# Minibinder variants against a bacterial CinA C-terminal domain-containing protein

Target sequence: MSSEKEKEVLEDVIGQLLRAKGWRISIAESCTGGLISHRITNIPGSSDYFESGVVSYSNEAKVEILKVPEETINKHGAVSSQTAKAMAEGVRRFRKTEIGVGVTGIAGPTGGTAAKPAGLVYIALSTQSCVECKEFRFTGDREEIKLKTSEAALEMIREYLEK

Starting binder sequence: GPTERDLRRALREMRRAARKVERIILRGPGEREKEEAKAATRELYDAYMRNRKKMRGSPKSKEILRLFLRSMRRIRALKEAMAQ

Predicted starting complex, target first:
């Protein structure tokens, strides 16, 4: 982050777009540990559009707090497009926001398998009209994967708002 | 691709939209002004979206974004000043 005076900050772009639409957003995080919500709230006045951030690190937390169906986790695993979508929908409905985002993945260095390696991340975005989910396979150490995940989530939000 | 004339036209359109929002806010904090300001802010958003799309793939799109951000910040600051 060399010079900030002539650069647009992604979090600020998202915030001004949300404000212009009169929309609010909720974030459900797992592997990012609250980093997406942290980045959004770094913008002064973000309470105008940021409703909630939920960190659901265990499967039970996903079921109990976000109302992710237990069967979804049993069938597809906690790191799956189906679970990310359920997280996004759950957090959106919890506070009745226009956008809900759900993020689940494997930050590493351990916890991966051949089928689901470290760096595998699903990011879902839910609105009243649609649910989108993207699969990512990031490289890097644990911190780098978390940072790349947060950037990808914010980019998904910006892209949706500029549709 | 988009020209400098295209950019100047886009910026004028967006500035006009932003000034409309500001004028409504300055009239006072009434319920009608709040509703009018919301509608006018949506017009600014729509103008931003149209012109950002026209400039896609050009460095000119950054100037469209910068004006939008400055306008929204100024509108927020004005709302705060009027609310005390």

All structures and effects on binding here are computed, not measured, and reflect how a structure prediction model judges the interface.

1. The first variant has tyrosine in place of Arg76, a residue on binder helix 3 that forms a salt bridge with target Asp48 and lies against target Arg19 and Gly45. Predicted affinity is higher, and this becomes the current lead. The tyrosine loses the salt bridge but still touches Arg19 and Gly45, so the gain probably comes from removing a positive charge beside Arg19.

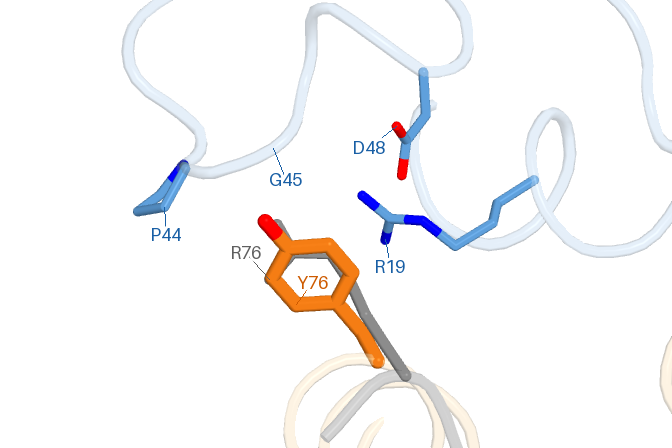
Tyrosine (orange) in place of binder Arg76 (gray), with target Arg19, Pro44, Gly45 and Asp48 in blue. Here and below, any dashes link polar atoms that lie close in one sampled model; a bond that most other predictions lack is treated as absent in the text.

2. Lysine goes in place of Arg27 on binder helix 1, which has no steady contact with the target. Predicted affinity is about the same, and the edit is not kept. The lysine also stays clear of the target and preserves the charge, which likely explains the neutral result.

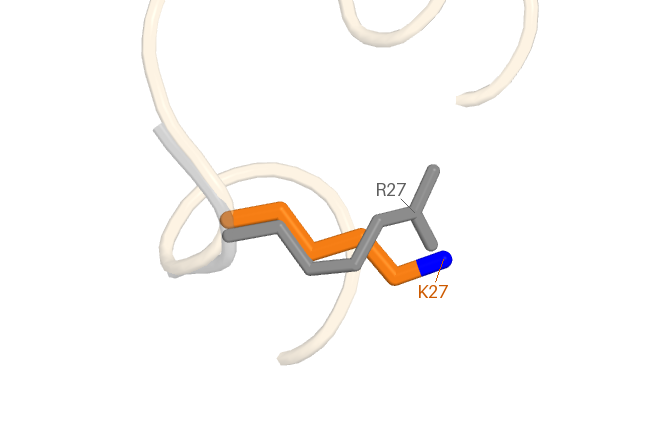
Lysine in place of binder Arg27, with no target residue near enough to draw.

3. This variant has leucine in place of Arg52 and aspartate in place of Leu69. Binder Arg52, on helix 2, forms a salt bridge with target Glu162 and hydrogen-bonds to its backbone, while Leu69, on helix 3, rests on target Val13 and Gln16. The pair is predicted to weaken binding greatly and is dropped. No reliable bound structure emerges. Losing the salt bridge or placing a charge against nonpolar Val13 could each be responsible.

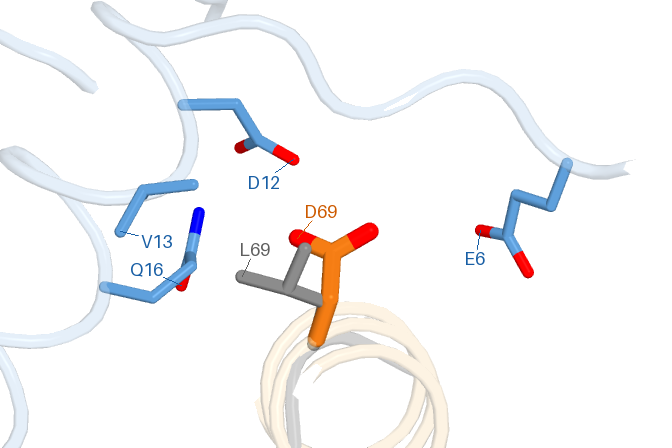
Aspartate in place of binder Leu69, overlaid on the earlier design's pose, with target Asp12, Val13 and Gln16.

4. Serine goes in place of Thr3, in a binder loop, and lysine in place of Met82, on helix 3. Neither original residue consistently touches the target. The variant is expected to be a weaker binder, so the current lead stands. The new residues make no steady contact either. Binder Tyr45 loses its hydrogen bond to the backbone of target Leu161, but the contacts do not show how either edit would cause the decline.

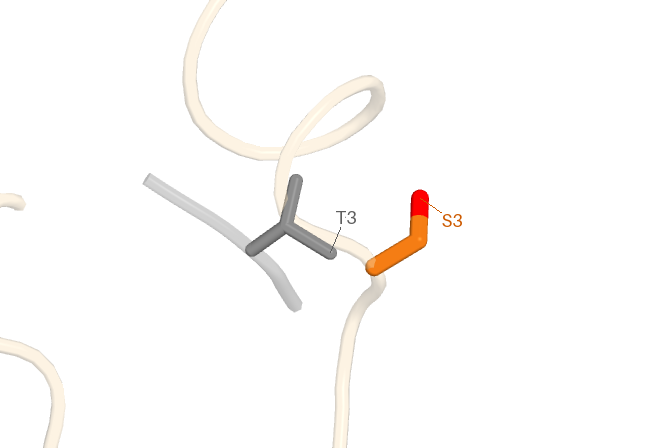
Serine in place of binder Thr3, with the old binder overlaid on the new pose and no target residue in range.

5. Phenylalanine goes in place of Leu69, the binder residue lying on target Val13 and Gln16. Predicted affinity is far lower, and leucine stays. The model cannot place this binder with confidence. Since both side chains are hydrophobic, the larger, rigid ring probably fits the site poorly.

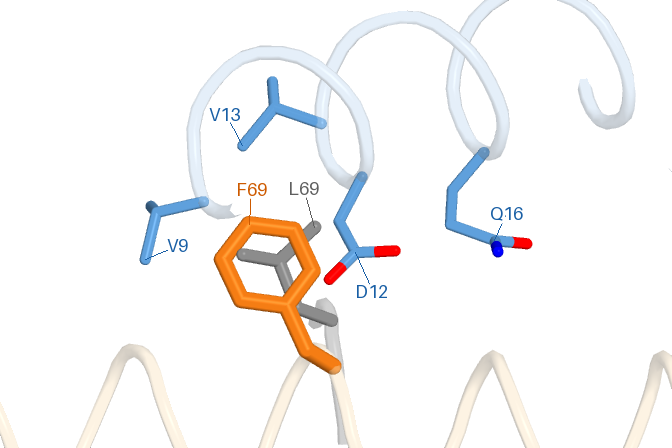
Phenylalanine in place of binder Leu69, with target Val9, Asp12, Val13 and Gln16.

6. The edits are arginine in place of Tyr48 and asparagine in place of Arg66. Binder Tyr48, on helix 2, touches target Leu17 and hydrogen-bonds to target Glu162, while Arg66, on helix 3, only grazes target Glu6. This is expected to be a much weaker binder and is set aside. Its position on the target is uncertain. Losing the ring against Leu17 is a plausible cause, though the two edits cannot be separated.

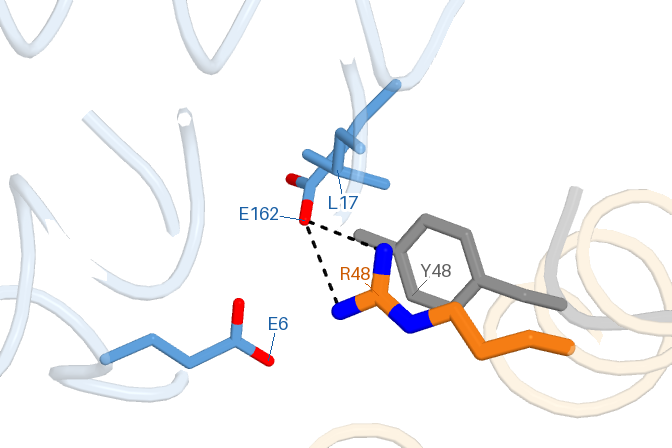
Arginine in place of binder Tyr48, with target Glu6, Leu17 and Glu162.

7. Isoleucine goes in place of Met49, on binder helix 2, which leans against target Glu162. The edit is predicted to strengthen binding and joins Tyr76 in the current lead. Isoleucine touches the same glutamate, while binder Arg52 loses some of its contact there. The contacts offer no clear explanation, though a less flexible side chain may cost less to hold in position.

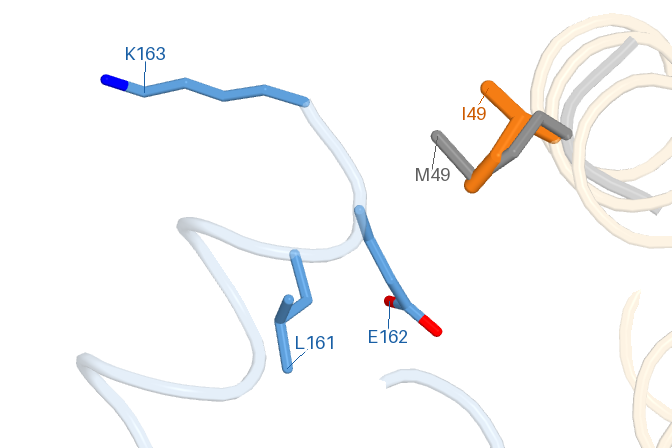
Isoleucine in place of binder Met49, with target Leu161, Glu162 and Lys163.

8. This variant has histidine in place of Met72, which reaches from binder helix 3 across target Gln16, Arg19 and Ala20. Predicted affinity is much lower, so methionine is retained. The complex cannot be modelled reliably. A polar ring is probably a poor substitute for a pliable, nonpolar chain against this stretch of target helix.

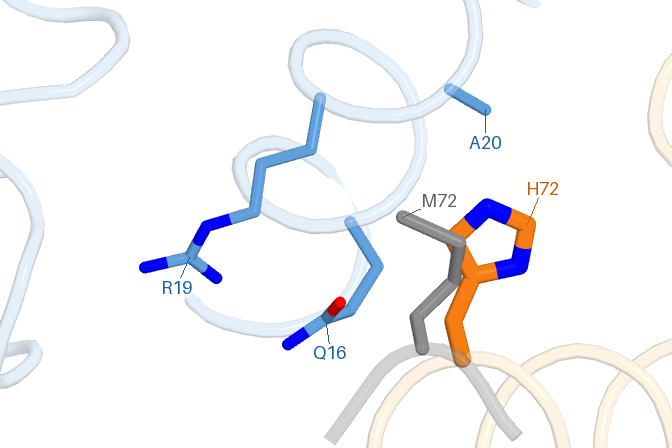
Histidine in place of binder Met72, with target Gln16, Arg19 and Ala20.

9. Glutamate goes in place of Tyr76, which in the current lead touches only target Arg19. Predicted affinity is essentially unchanged, and tyrosine stays. The glutamate lies against Arg19 and forms a salt bridge with it, but also sits near negatively charged target Asp48. Attraction and repulsion may roughly cancel.

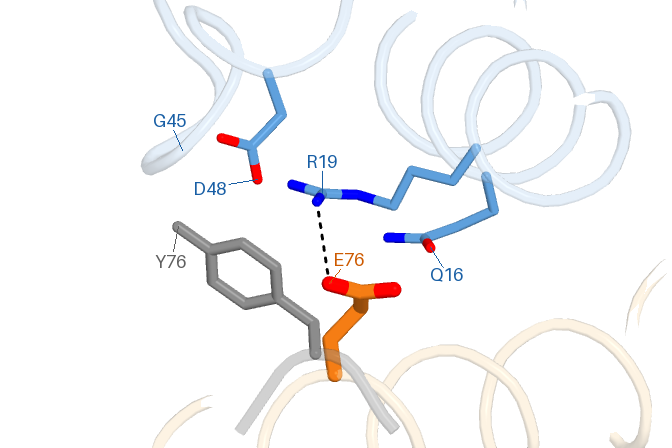
Glutamate in place of binder Tyr76, with target Gln16, Arg19, Gly45 and Asp48.

10. Histidine goes in place of Leu69, which now contacts target Glu8, Val13 and Gln16. The edit is predicted to weaken binding and is not kept. Histidine still touches Glu8 and hydrogen-bonds to target Asp12, but leaves Val13 and Gln16. The new polar contact apparently does not make up for leucine's nonpolar fit.

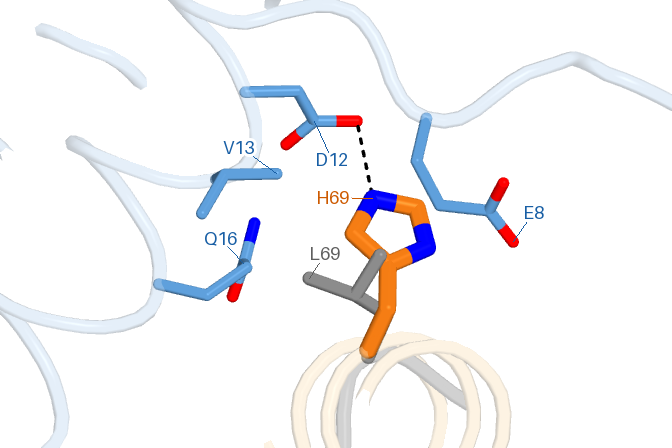
Histidine in place of binder Leu69, with target Glu8, Asp12, Val13 and Gln16.

11. The edit is tyrosine in place of Phe68, whose ring extends from binder helix 3 onto target Gln16, Leu17 and Ala20. A far weaker binder is expected, and the current lead is unchanged. No dependable binding arrangement is found. Tyrosine adds only a hydroxyl, suggesting that this largely nonpolar site lacks either room or a hydrogen-bond partner for it.

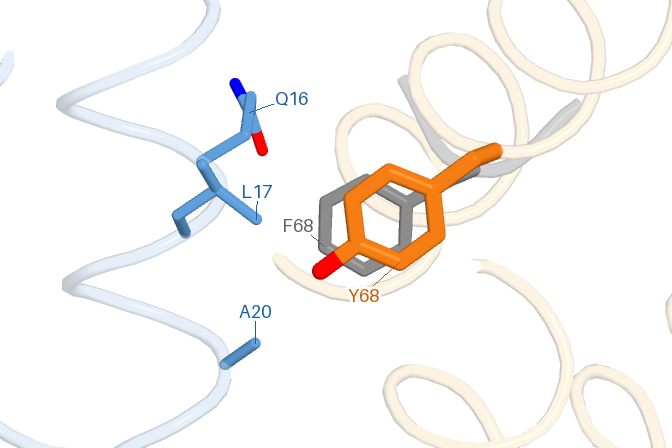
Tyrosine in place of binder Phe68, with target Gln16, Leu17 and Ala20.

12. This variant has tyrosine in place of Arg42 and histidine in place of Lys62. Binder Arg42, on helix 2, sits near the like charge of target Lys21, while Lys62, on helix 3, makes no lasting contact. Predicted affinity stays about level, and neither edit is kept. The tyrosine settles against Lys21 and the histidine hydrogen-bonds to target Glu8. These contacts may be too exposed to water to add much.

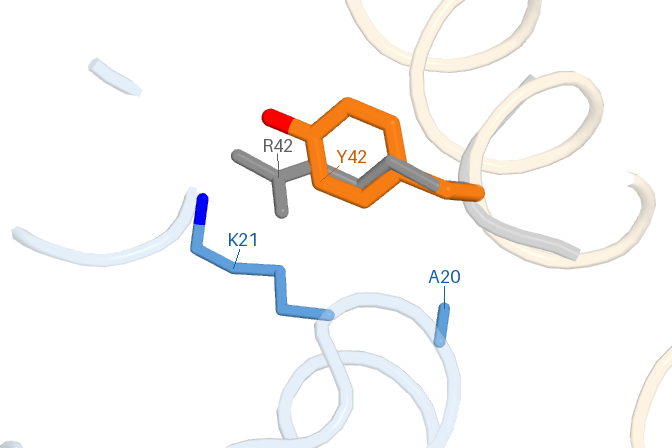
Tyrosine in place of binder Arg42, with target Ala20 and Lys21.

13. Proline goes in place of Leu65, on binder helix 3, which touches target Glu8 and Val13. Predicted affinity is lower, so leucine remains. Proline has no steady target contact, and neighbouring binder Arg66 loses its salt bridge to Glu8. Lost packing probably contributes, and proline may also distort the helix.

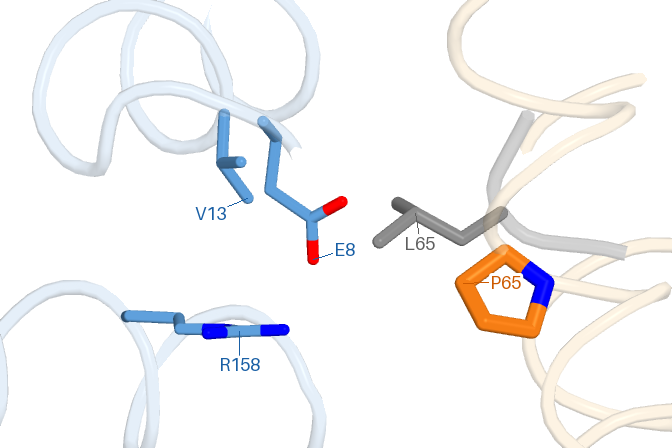
Proline in place of binder Leu65, with target Glu8, Val13 and Arg158.

14. The edits are glycine in place of Tyr45 and glutamine in place of Tyr76. Binder Tyr45, on helix 2, covers target Leu17, Ala20 and Lys21 and hydrogen-bonds to the backbone of target Leu161, while Tyr76 touches target Arg19. Together the edits are predicted to strengthen binding, and both enter the current lead. Glycine only brushes Ala20, but binder Arg42 gains a backbone-to-backbone hydrogen bond with that residue. Glutamine rests against Arg19 and hydrogen-bonds to it. Binder Arg42 and Arg52 also no longer sit close to the like charges of target Lys21 and Arg158. Removing the bulky ring at 45 may let helix 2 sit closer, and glutamine may suit the mixed charges near 76, but neither edit can be credited alone.

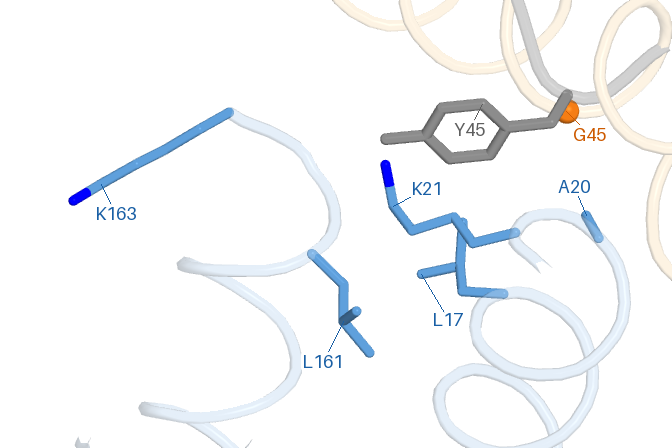
Glycine in place of binder Tyr45, with target Leu17, Ala20, Lys21 and Leu161.

15. Lysine goes in place of Arg73, on binder helix 3, which forms a salt bridge with target Asp12. Predicted affinity is similar, and arginine stays. Lysine makes the same bridge, so either positive side chain seems to serve.

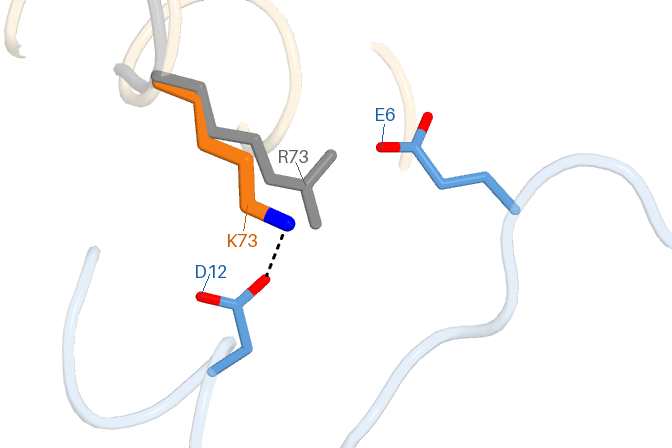
Lysine in place of binder Arg73, with target Glu6 and Asp12.

16. This variant has lysine in place of Ile49, which sits against target Glu162. It is expected to be a weaker binder and is not adopted. The lysine still touches Glu162 and hydrogen-bonds to the backbone of target Lys163, but brings its charge near target Lys21. That repulsion probably outweighs the added bond.

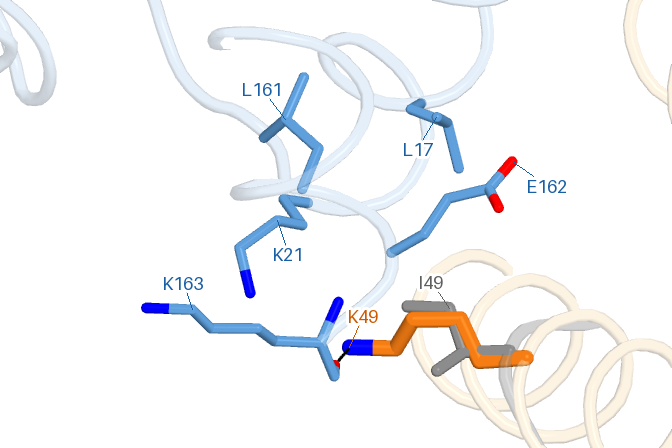
Lysine in place of binder Ile49, with target Lys21, Glu162 and Lys163.

The best design is variant 14, with glycine in place of Tyr45, isoleucine in place of Met49 and glutamine in place of the original Arg76. Its predicted affinity is far higher than that of the starting binder, and its interface is modelled with confidence.

Final binder sequence: GPTERDLRRALREMRRAARKVERIILRGPGEREKEEAKAATRELGDAYIRNRKKMRGSPKSKEILRLFLRSMRRIQALKEAMAQ

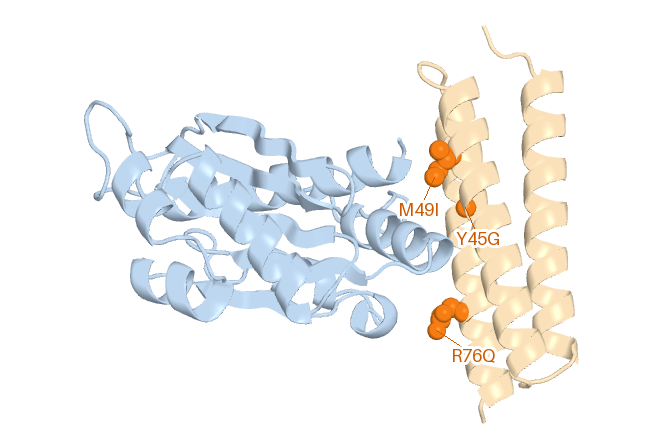
The final complex, with the target pale blue, the binder pale orange and side chains that differ from the start as orange spheres.

The predictions favor a binder whose helices 2 and 3 present a closely fitted, nonpolar surface to target Val13, Gln16, Leu17 and Ala20. Binder Leu65, Phe68, Leu69 and Met72 carry this core. Proline at 65, a ring hydroxyl at 68, phenylalanine or histidine at 69, and histidine at 72 all lower predicted affinity. Beside the core, the favored design keeps binder Tyr48 against target Leu17 and Glu162, and has isoleucine at 49, avoiding a positive charge near target Lys21.

At the rim, the favored design pairs positive binder residues at 52, 66 and 73 with target Glu162, Glu8 and Asp12, respectively. Binder position 76 differs: beside target Arg19, the predictions disfavor arginine and rate tyrosine and glutamate alike. They most favor neutral, hydrogen-bonding glutamine there in combination with glycine at 45.